Target, Protein LURP-one-related 5 from Mesangiospermae (possibly a single domain of it): MKSVAIVDDTFCFREETHLTVQKTSLFFPGDGFSVYNCQGKVVFRVDSYGPDARFKDELVLMDALGKCLLTVRRKRPSLHQRWEGFLGEKSEGQKALFSVRRSSIIGRSAVTVELYGSPGDEYFQIEGSFASRCCTVYNMAREAVAEIKRKVDASTHVVLGRDVFWLCVKGGFDSAFAMGLVLILDQINGDDLDDYHGDGNENGVLEDHHHHHHHHHDHVVEHASEEVS

Starting design, a 78-residue minibinder: MSKLDLVDDEVFRELDEAIESTSDPGIIYRKIFYILRQAGVSMEDVEEILRRYVKAGAKSPEEARRVLREAIEEVLGR

The predicted pose of the binder on its target:
């Protein structure tokens, strides 16, 4: 299947696109995202609206003008790590565009994305570790359509923290949809950390603090946040 | 004064309509964002206006309109 807009045609670019995703702190620490193209222009934005409980289960992806592109919402019961995506501002009775759930591939955790109403029951598989910012979105033909990667600060040679990373989107794939998946992966990752709060970095492949591992431990002092989860 | 000209009486009317359009504060927030950006207000100024608006925690549409107008005048009128 050739590229078909999932969320918005204007974000289905012909060429591979490299977007910088940065977690933001507009009202509260880590309460949103800003997403930039290679010219440094904002392409997408997610704002949290303070501590209002009504927004705990919902995230809205906007363009640079504040037009709502996609709403992702946690499906009840929330214990099952299931999310649904809705085109634009979600209204009462609106049907979901897609769902996202945790799945298992032999010996490894994965995330399955199912498009509703798509011919042939189109789906995607996300494999790897979002906590490490090292994961890939595959289509039904096992082609990589998007990738999440660590980003390196060119001036210091230091691998940037997990608050700034690459979203790389293959030509023809919908970048707004890809960013919607990032929002959901971030929420799933946060839930996993909460579930394993006392375990440090024992969430299997989850490493949200990431510059480092304590495998030698004699030299790990400068990554103090990694010792406490 | 020059930036405040971006938000004329018609823009204020649109903002008032947005506040009255729903009880969902997230939808109101995004409508305000969009209206101000369409009026040409910079991303930085929209952020500051909305930070003040959200922080005020208005409890009625009438208070929300007053708080928003005050935030716009303070941020763009300087």
């Amino acid at each position: 299947m050739k590229s078909v807009a999932i969320v918005d045609d204007t974000f289905c670019f012909r060429e591979e696109t490299h977007l910088t995703v940065q977690k933001t702190s507009l009202f509260f620490p880590g309460d949103g995202f800003s997403v930039y193209n290679c010219q440094g222009k904002v392409v997408f934005r997610v704002d949290s609206y303070g501590p209002d409980a009504r927004f705990k289960d919902e995230l809205v992806l906007m363009d640079a003008l504040g037009k709502c592109l996609l709403t992702v919402r946690r499906k009840r019961p929330s214990l099952h790590q299931r999310w649904e995506g809705f085109l634009g501002e979600k209204s009462e009775g609106q049907k979901a565009l897609f769902s996202v759930r945790r799945s298992s591939i032999i010996g490894r955790s994965a995330v399955t994305v199912e498009l509703y109403g798509s011919p042939g029951d189109e789906y995607f598989q996300i494999e790897g570790s979002f906590a490490s910012r090292c994961c890939t979105v595959y289509n039904m033909a096992r082609e990589a359509v998007a990738e999440i990667k660590r980003k390196v600060d060119a001036s210091t040679h230091v691998v940037l923290g997990r608050d700034v990373f690459w979203l790389c989107v293959k030509g023809g794939f919908d970048s707004a949809f890809a960013m919607g998946l990032v929002l959901i992966l971030d929420q799933i990752n946060g839930d996993d950390l909460d579930d394993y709060h006392g375990d440090g970095n024992e969430n299997g492949v989850l490493e949200d603090h990431h510059h480092h591992h304590h495998h030698h431990h004699d030299h790990v002092v400068e990554h103090a946040s990694e010792e406490v989860s | 004064m020059s930036k405040l000209d971006l938000v004329d009486d018609e823009v204020f009317r649109e903002l008032d309509e947005a506040i009255e359009s729903t009880s969902d504060p997230g939808i109101i927030y995004r409508k305000i964002f969009y209206i101000l950006r369409q009026a040409g207000v910079s991303m930085e100024d929209v952020e500051e206006i909305l930070r003040r608006y959200v922080k005020a925690g208005a409890k009625s549409p009438e208070e929300a309109r007053r708080v928003l107008r005050e935030a716009i005048e303070e941020v763009l009128g300087r």

The site on the target spans strand residues Arg45, Val60 and Met62 and nearby loops, including Phe27, Asp47, Tyr49, Ala64 to Lys67 and Glu89. The binder covers it with helices 2 and 3. All structures and effects described here are computational predictions assessed at the interface, not measurements. Each candidate mutates the baseline, the best design so far, and is compared with it.

The first candidate changes Pro25 to Ala, Arg30 to Glu and Glu47 to Ile. Pro25 has no steady contact, Arg30 lies on target Val60 and Met62 and forms a salt bridge with target Glu89, and Glu47 pairs with target Arg45. The modelled interface deteriorates sharply, leaving no reliable pose. Removing both salt bridges is a likely cause.

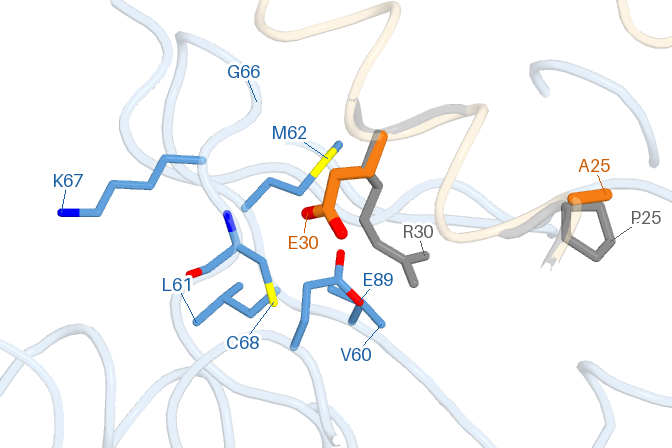
Arg30 to Glu and Pro25 to Ala, overlaid on the baseline pose near target Val60, Met62 and Glu89, with old side chains gray, new ones orange and target residues blue. These views use one predicted model apiece and draw its polar contacts as dashes; the text follows the consensus of the predictions, so the two can differ.

Next come Arg30 to Glu, Leu50 to Phe and Arg51 to Glu. Arg30 pairs with target Glu89, while Leu50 grazes target Phe27 and Arg51 rests on it. The interface deteriorates greatly, and the binder cannot be placed with confidence. An acid at position 30 may be repelled by the target's Glu89.

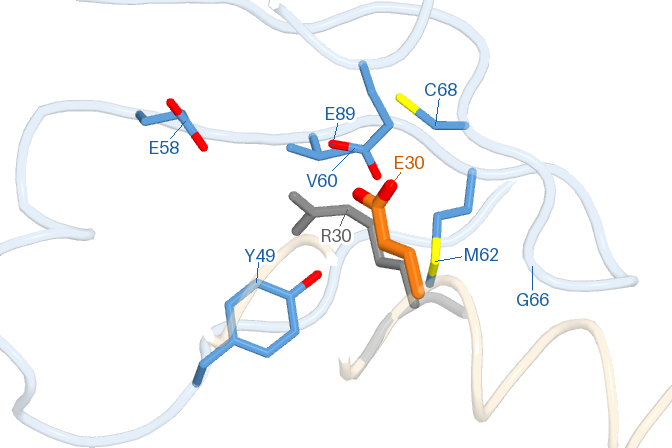
Arg30 to Glu, overlaid on the baseline pose near target Val60, Met62 and Glu89.

Another candidate takes Phe33 to His, Tyr34 to Gln and Met43 to Phe. Phe33 sits against target Arg45, Met62, Leu65 and Gly66, Tyr34 against target Leu65 to Lys67, and Met43 against target Val42, Arg45 and Ala64. A steep deterioration follows, with no dependable pose. The more polar replacements probably cover this largely nonpolar patch poorly.

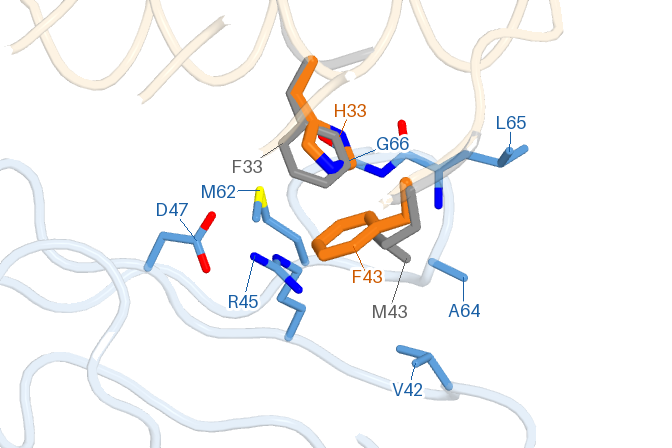
Met43 to Phe and Phe33 to His, overlaid on the baseline pose near target Val42, Arg45 and Met62.

Gly26 to Tyr, Phe33 to Trp and Glu47 to Asp each lengthen or shorten a side chain. Gly26 brushes target Tyr49, and the other two contact target Arg45. The modelled interface deteriorates badly and the pose becomes uncertain. The larger rings may not fit.

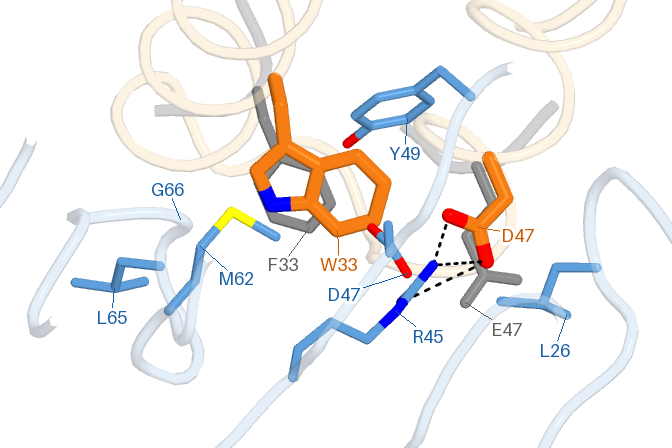
Phe33 to Trp and Glu47 to Asp near target Arg45, Met62 and Leu65.

Ile27 to Thr, Arg30 to Ile and Glu47 to Arg are tried together. Ile27 skims target Glu89, and the other two supply the salt bridges. Deterioration is severe, and no trustworthy pose emerges. Ile cannot form a salt bridge, and the new Arg47 would face the like charge of target Arg45.

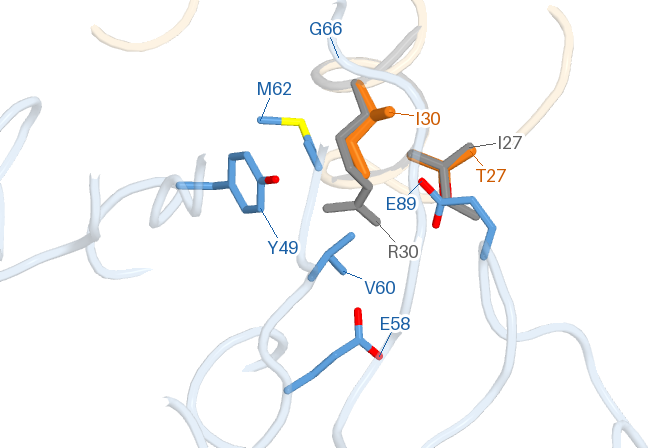
Arg30 to Ile and Ile27 to Thr, overlaid on the baseline pose near target Val60, Met62 and Glu89.

The next mutations are Pro25 to Asp, Tyr34 to Phe and Val54 to Ala. Pro25 makes no lasting contact, Tyr34 covers target Leu65 to Lys67, and Val54 meets target Phe27. The modelled interface deteriorates considerably. Asp25 grazes target Tyr49, Phe34 keeps target Gly66 and Lys67 but loses Leu65, and Ala54 meets target Phe28 instead of Phe27. Phe33 also leaves target Met62. Looser packing may contribute, but these small shifts do not fully explain the loss.

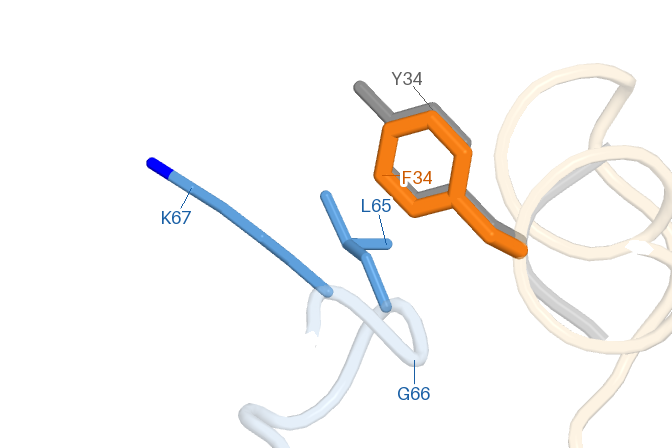
Tyr34 to Phe beside target Leu65, Gly66 and Lys67.

Pro25 to Phe and Gly26 to Phe accompany Met43 to Asp. Of the first two positions, only Gly26 touches the target, lightly at Tyr49, while Met43 lies on target Val42, Arg45 and Ala64. The interface deteriorates heavily, with no convincing pose. The rings may crowd the site, and Asp is a poor substitute for methionine's nonpolar chain.

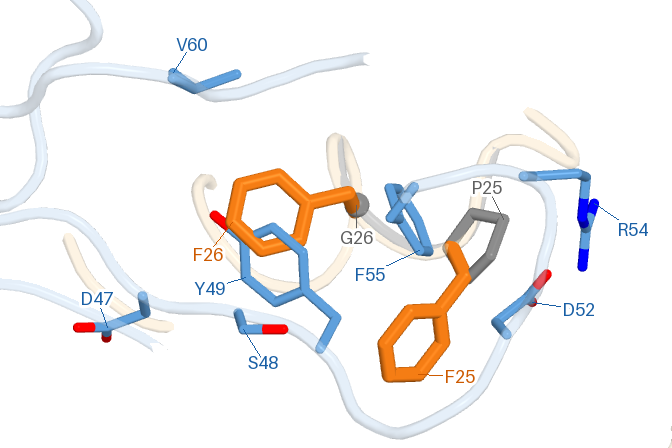
Gly26 to Phe and Pro25 to Phe, overlaid on the baseline pose near target Asp47, Tyr49 and Phe55.

A further candidate combines Pro25 to Leu, Glu47 to Asp and Val75 to Phe. Only Glu47 has a steady partner, target Arg45. The modelled interface is essentially unchanged, so the baseline stays. Binder Asp47 keeps the salt bridge, suggesting that a shorter acid suffices, and Leu25 and Phe75 make no steady contact. Leu50 settles on target Phe27 and Arg51 hydrogen-bonds to the backbone of target Leu26, but Tyr29 loses target Phe27 and Asp47. These changes may cancel out.

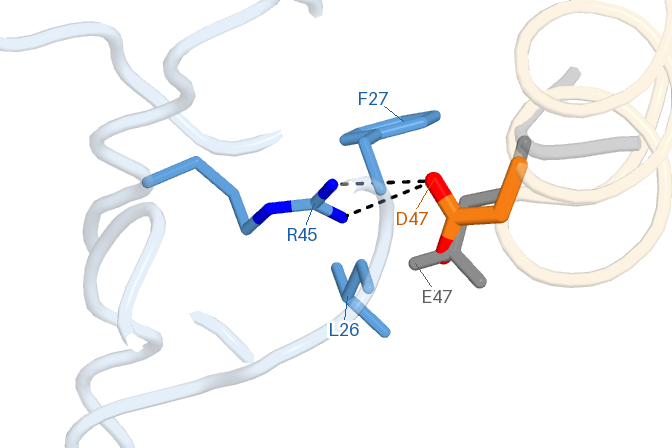
Glu47 to Asp near target Leu26, Phe27 and Arg45.

Tyr29 to Ile, Arg30 to Trp and Phe33 to Glu all fall in helix 2. Tyr29 lies against target Phe27, Asp47 and Tyr49 and hydrogen-bonds to that Asp47, while Arg30 and Phe33 share target Met62. The interface deteriorates drastically and has no reliable pose. Losing a salt bridge while putting a charge on a nonpolar patch could account for this.

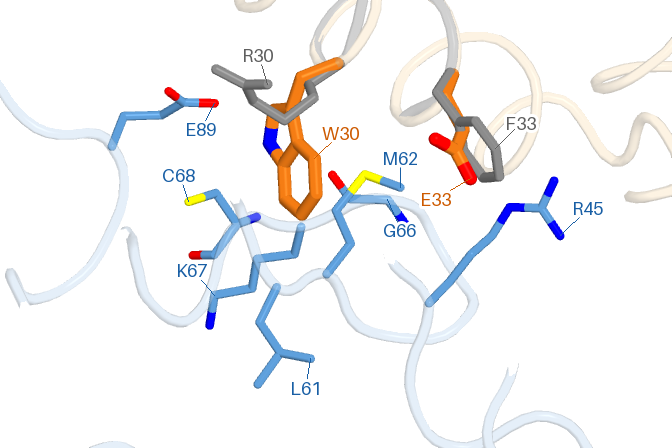
Arg30 to Trp and Phe33 to Glu, overlaid on the baseline pose near target Arg45, Met62 and Glu89.

Next are Tyr29 to Arg, Phe33 to Tyr and Arg51 to Gln. Tyr29 and Arg51 both touch target Phe27, and Phe33 reaches target Met62. The modelled interface deteriorates markedly. In a shifted pose, Arg29 and Arg30 form salt bridges with target Asp47, and Tyr33 hydrogen-bonds to target Arg45 but misses Met62. Gln51 only brushes target Phe28, Val54 leaves target Phe27, and Met43 leaves target Ala64. The new polar bonds apparently do not repay the lost packing.

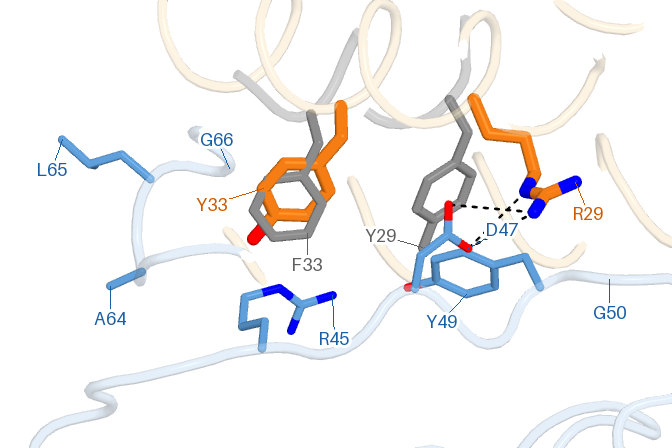
Phe33 to Tyr and Tyr29 to Arg near target Arg45, Asp47 and Tyr49.

Another combination is Arg30 to Glu, Leu50 to Ser and Arg51 to Glu, replacing the partner of target Glu89 and two neighbors of target Phe27. The result is a large deterioration with no credible pose. Both Phe and Ser at position 50 fare poorly alongside these two charge reversals, which makes the reversals the likelier cause.

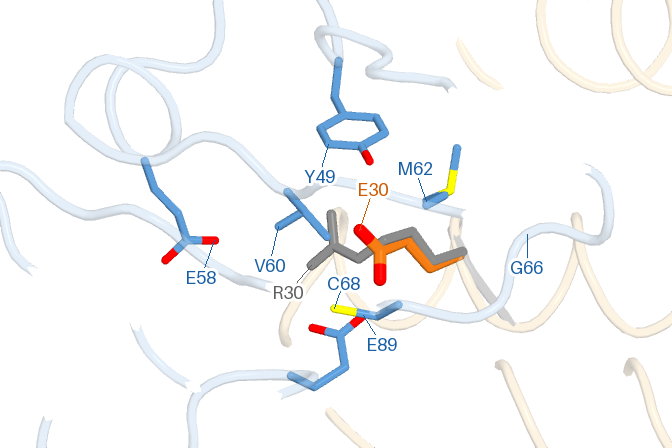
Arg30 to Glu, overlaid on the baseline pose near target Glu58, Met62 and Glu89.

Ile27 to Ala, Tyr29 to Leu and Phe33 to Ile follow. Ile27 lightly touches target Glu89, Tyr29 bonds to target Asp47, and Phe33 lies between target Arg45 and Met62. The modelled interface deteriorates sharply, and the binder's placement is uncertain. Nonpolar character alone may not replace the flat ring of Phe33.

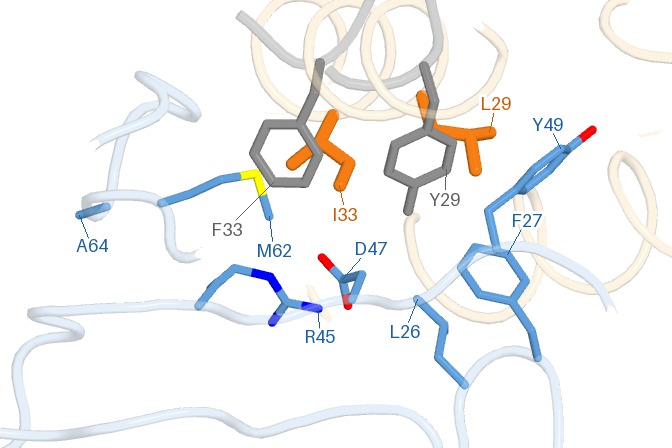
Phe33 to Ile and Tyr29 to Leu, overlaid on the baseline pose near target Phe27, Arg45 and Met62.

The next candidate changes Tyr29 to Gly, Glu48 to Asp and Arg51 to Trp. Tyr29 contacts target Phe27, Asp47 and Tyr49, Glu48 has no steady partner, and Arg51 rests on target Phe27. The modelled interface improves, and all three mutations enter the baseline. Gly29 only skims target Tyr49, Asp48 stays free, and Trp51 lies on target Phe27. Leu50 now reaches target Tyr49, and Lys55 hydrogen-bonds to the backbone of target Phe27. Against this, Phe33 loses target Met62, Tyr34 loses target Leu65, and Asp24 comes near the like charge of target Glu58. Removing the tyrosine may let helix 3 settle closer, and an aromatic partner may suit target Phe27, but neither effect is isolated.

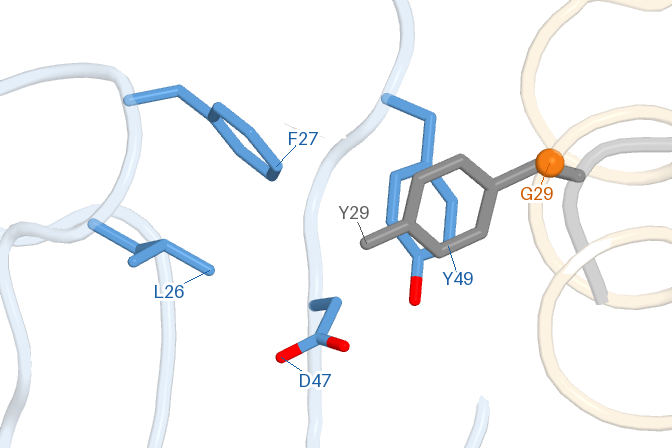
Tyr29 to Gly near target Phe27, Asp47 and Tyr49.

On this baseline come Phe33 to Trp, Arg37 to Lys and Leu50 to Val. Phe33 contacts target Arg45, Leu65 and Gly66, Arg37 lies on target Leu65 and hydrogen-bonds to the backbone of target Ala64, and Leu50 spans target Phe27 and Tyr49. The interface deteriorates severely, with no dependable pose. Trp may again be too large, and the shorter Lys and Val may miss their partners.

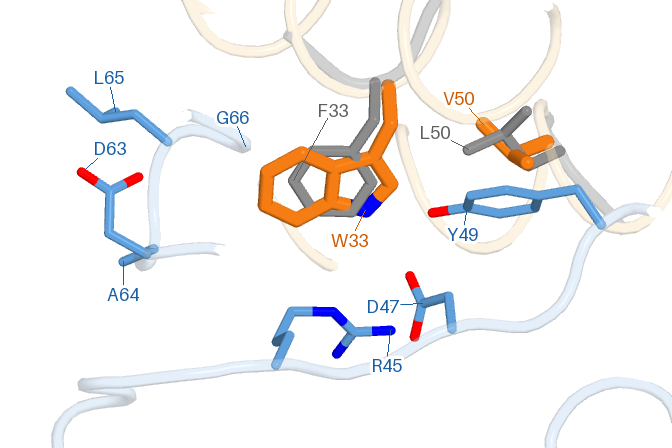
Phe33 to Trp and Leu50 to Val, overlaid on the baseline pose near target Arg45, Tyr49 and Leu65.

Phe33 to Tyr is then combined with Arg37 to Phe and Lys55 to Gly. Phe33 and Arg37 share target Leu65, while Arg37 and Lys55 bond to the target backbone at Ala64 and Phe27, respectively. The modelled interface deteriorates greatly and the pose is unresolved. One likely factor is that neither Phe nor Gly has a side chain able to donate those hydrogen bonds.

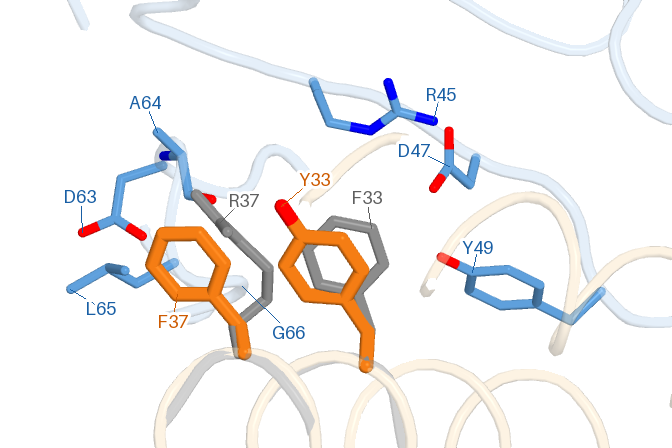
Phe33 to Tyr and Arg37 to Phe, overlaid on the baseline pose near target Arg45, Ala64 and Leu65.

Another candidate takes Pro25 to Arg, Gly29 to Lys and Trp51 to Phe. Pro25 now rests on target Gly50, Gly29 grazes target Tyr49, and Trp51 meets target Phe27. Deterioration is substantial, with no reliable pose. Long, charged side chains may crowd the target loop around Tyr49.

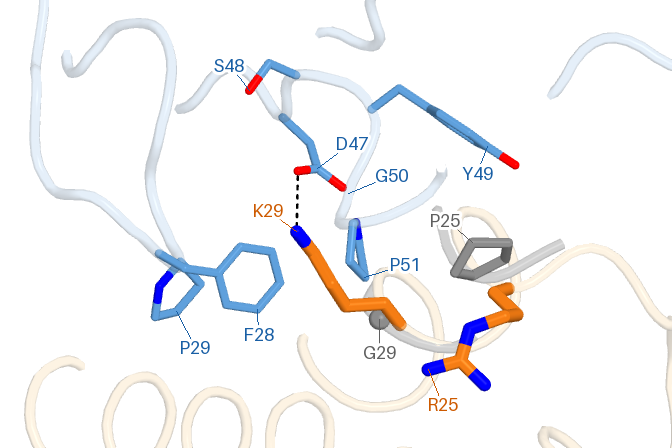
Pro25 to Arg and Gly29 to Lys near target Asp47, Tyr49 and Gly50.

Glu44 to Gln, Glu47 to Asp and Trp51 to Phe are made together. Glu44 has no steady contact, Glu47 pairs with target Arg45, and Trp51 lies on target Phe27. The modelled interface improves, and these mutations are carried forward. Gln44 stays free, binder Asp47 keeps the salt bridge, and Phe51 remains on target Phe27. Phe33 regains target Met62, and Asp24 is no longer close to target Glu58. These indirect changes may explain the gain, though no single mutation can be credited. The result also suggests that Phe51 is not the main problem in the previous candidate.

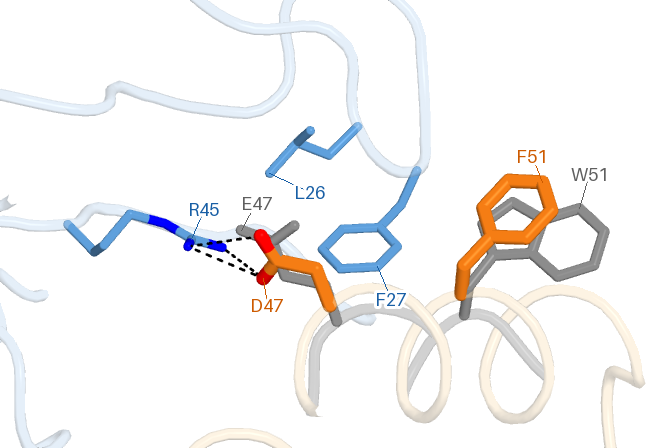
Glu47 to Asp and Trp51 to Phe near target Leu26, Phe27 and Arg45.

This candidate is the best design overall, with a confidently predicted interface that improves on the start. It carries Tyr29 to Gly, Glu44 to Gln, Glu47 to Asp, Glu48 to Asp and Arg51 to Phe.

Final design: MSKLDLVDDEVFRELDEAIESTSDPGIIGRKIFYILRQAGVSMQDVDDILFRYVKAGAKSPEEARRVLREAIEEVLGR

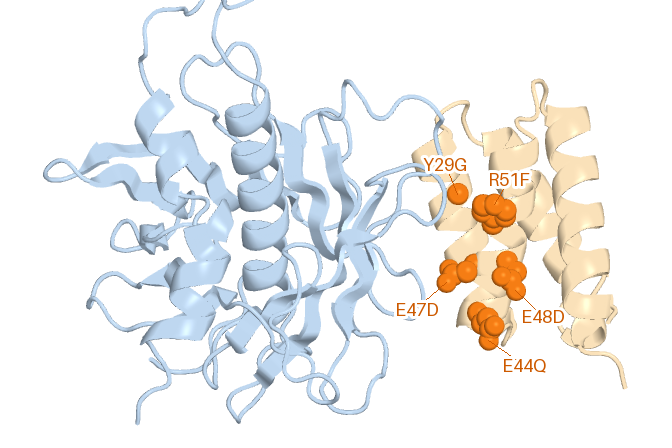
The final complex, with the target pale blue, the binder pale orange and side chains that differ from the start as orange spheres.

For this target, the predictions favor Arg30, which lies across target Tyr49, Val60, Met62 and Cys68 and pairs with target Glu89, and Phe33, against target Arg45, Met62, Leu65 and Gly66. Every candidate replacing either deteriorates greatly, though always with other mutations present. Position 47 suits an acid, Asp or Glu, facing target Arg45. Around target Phe27, Phe28 and Tyr49, the models favor nonpolar packing from Leu50, an aromatic ring at 51 and Val54, with Gly at 29 apparently leaving room. Tyr34 and Met43 extend the packing, while Arg37 and Lys55 donate hydrogen bonds to the target backbone. The predictions argue against reversing the charge at 30 or 47, changing the size or polarity of Phe33, adding bulk at 26, and trading nonpolar packing for extra polar bonds.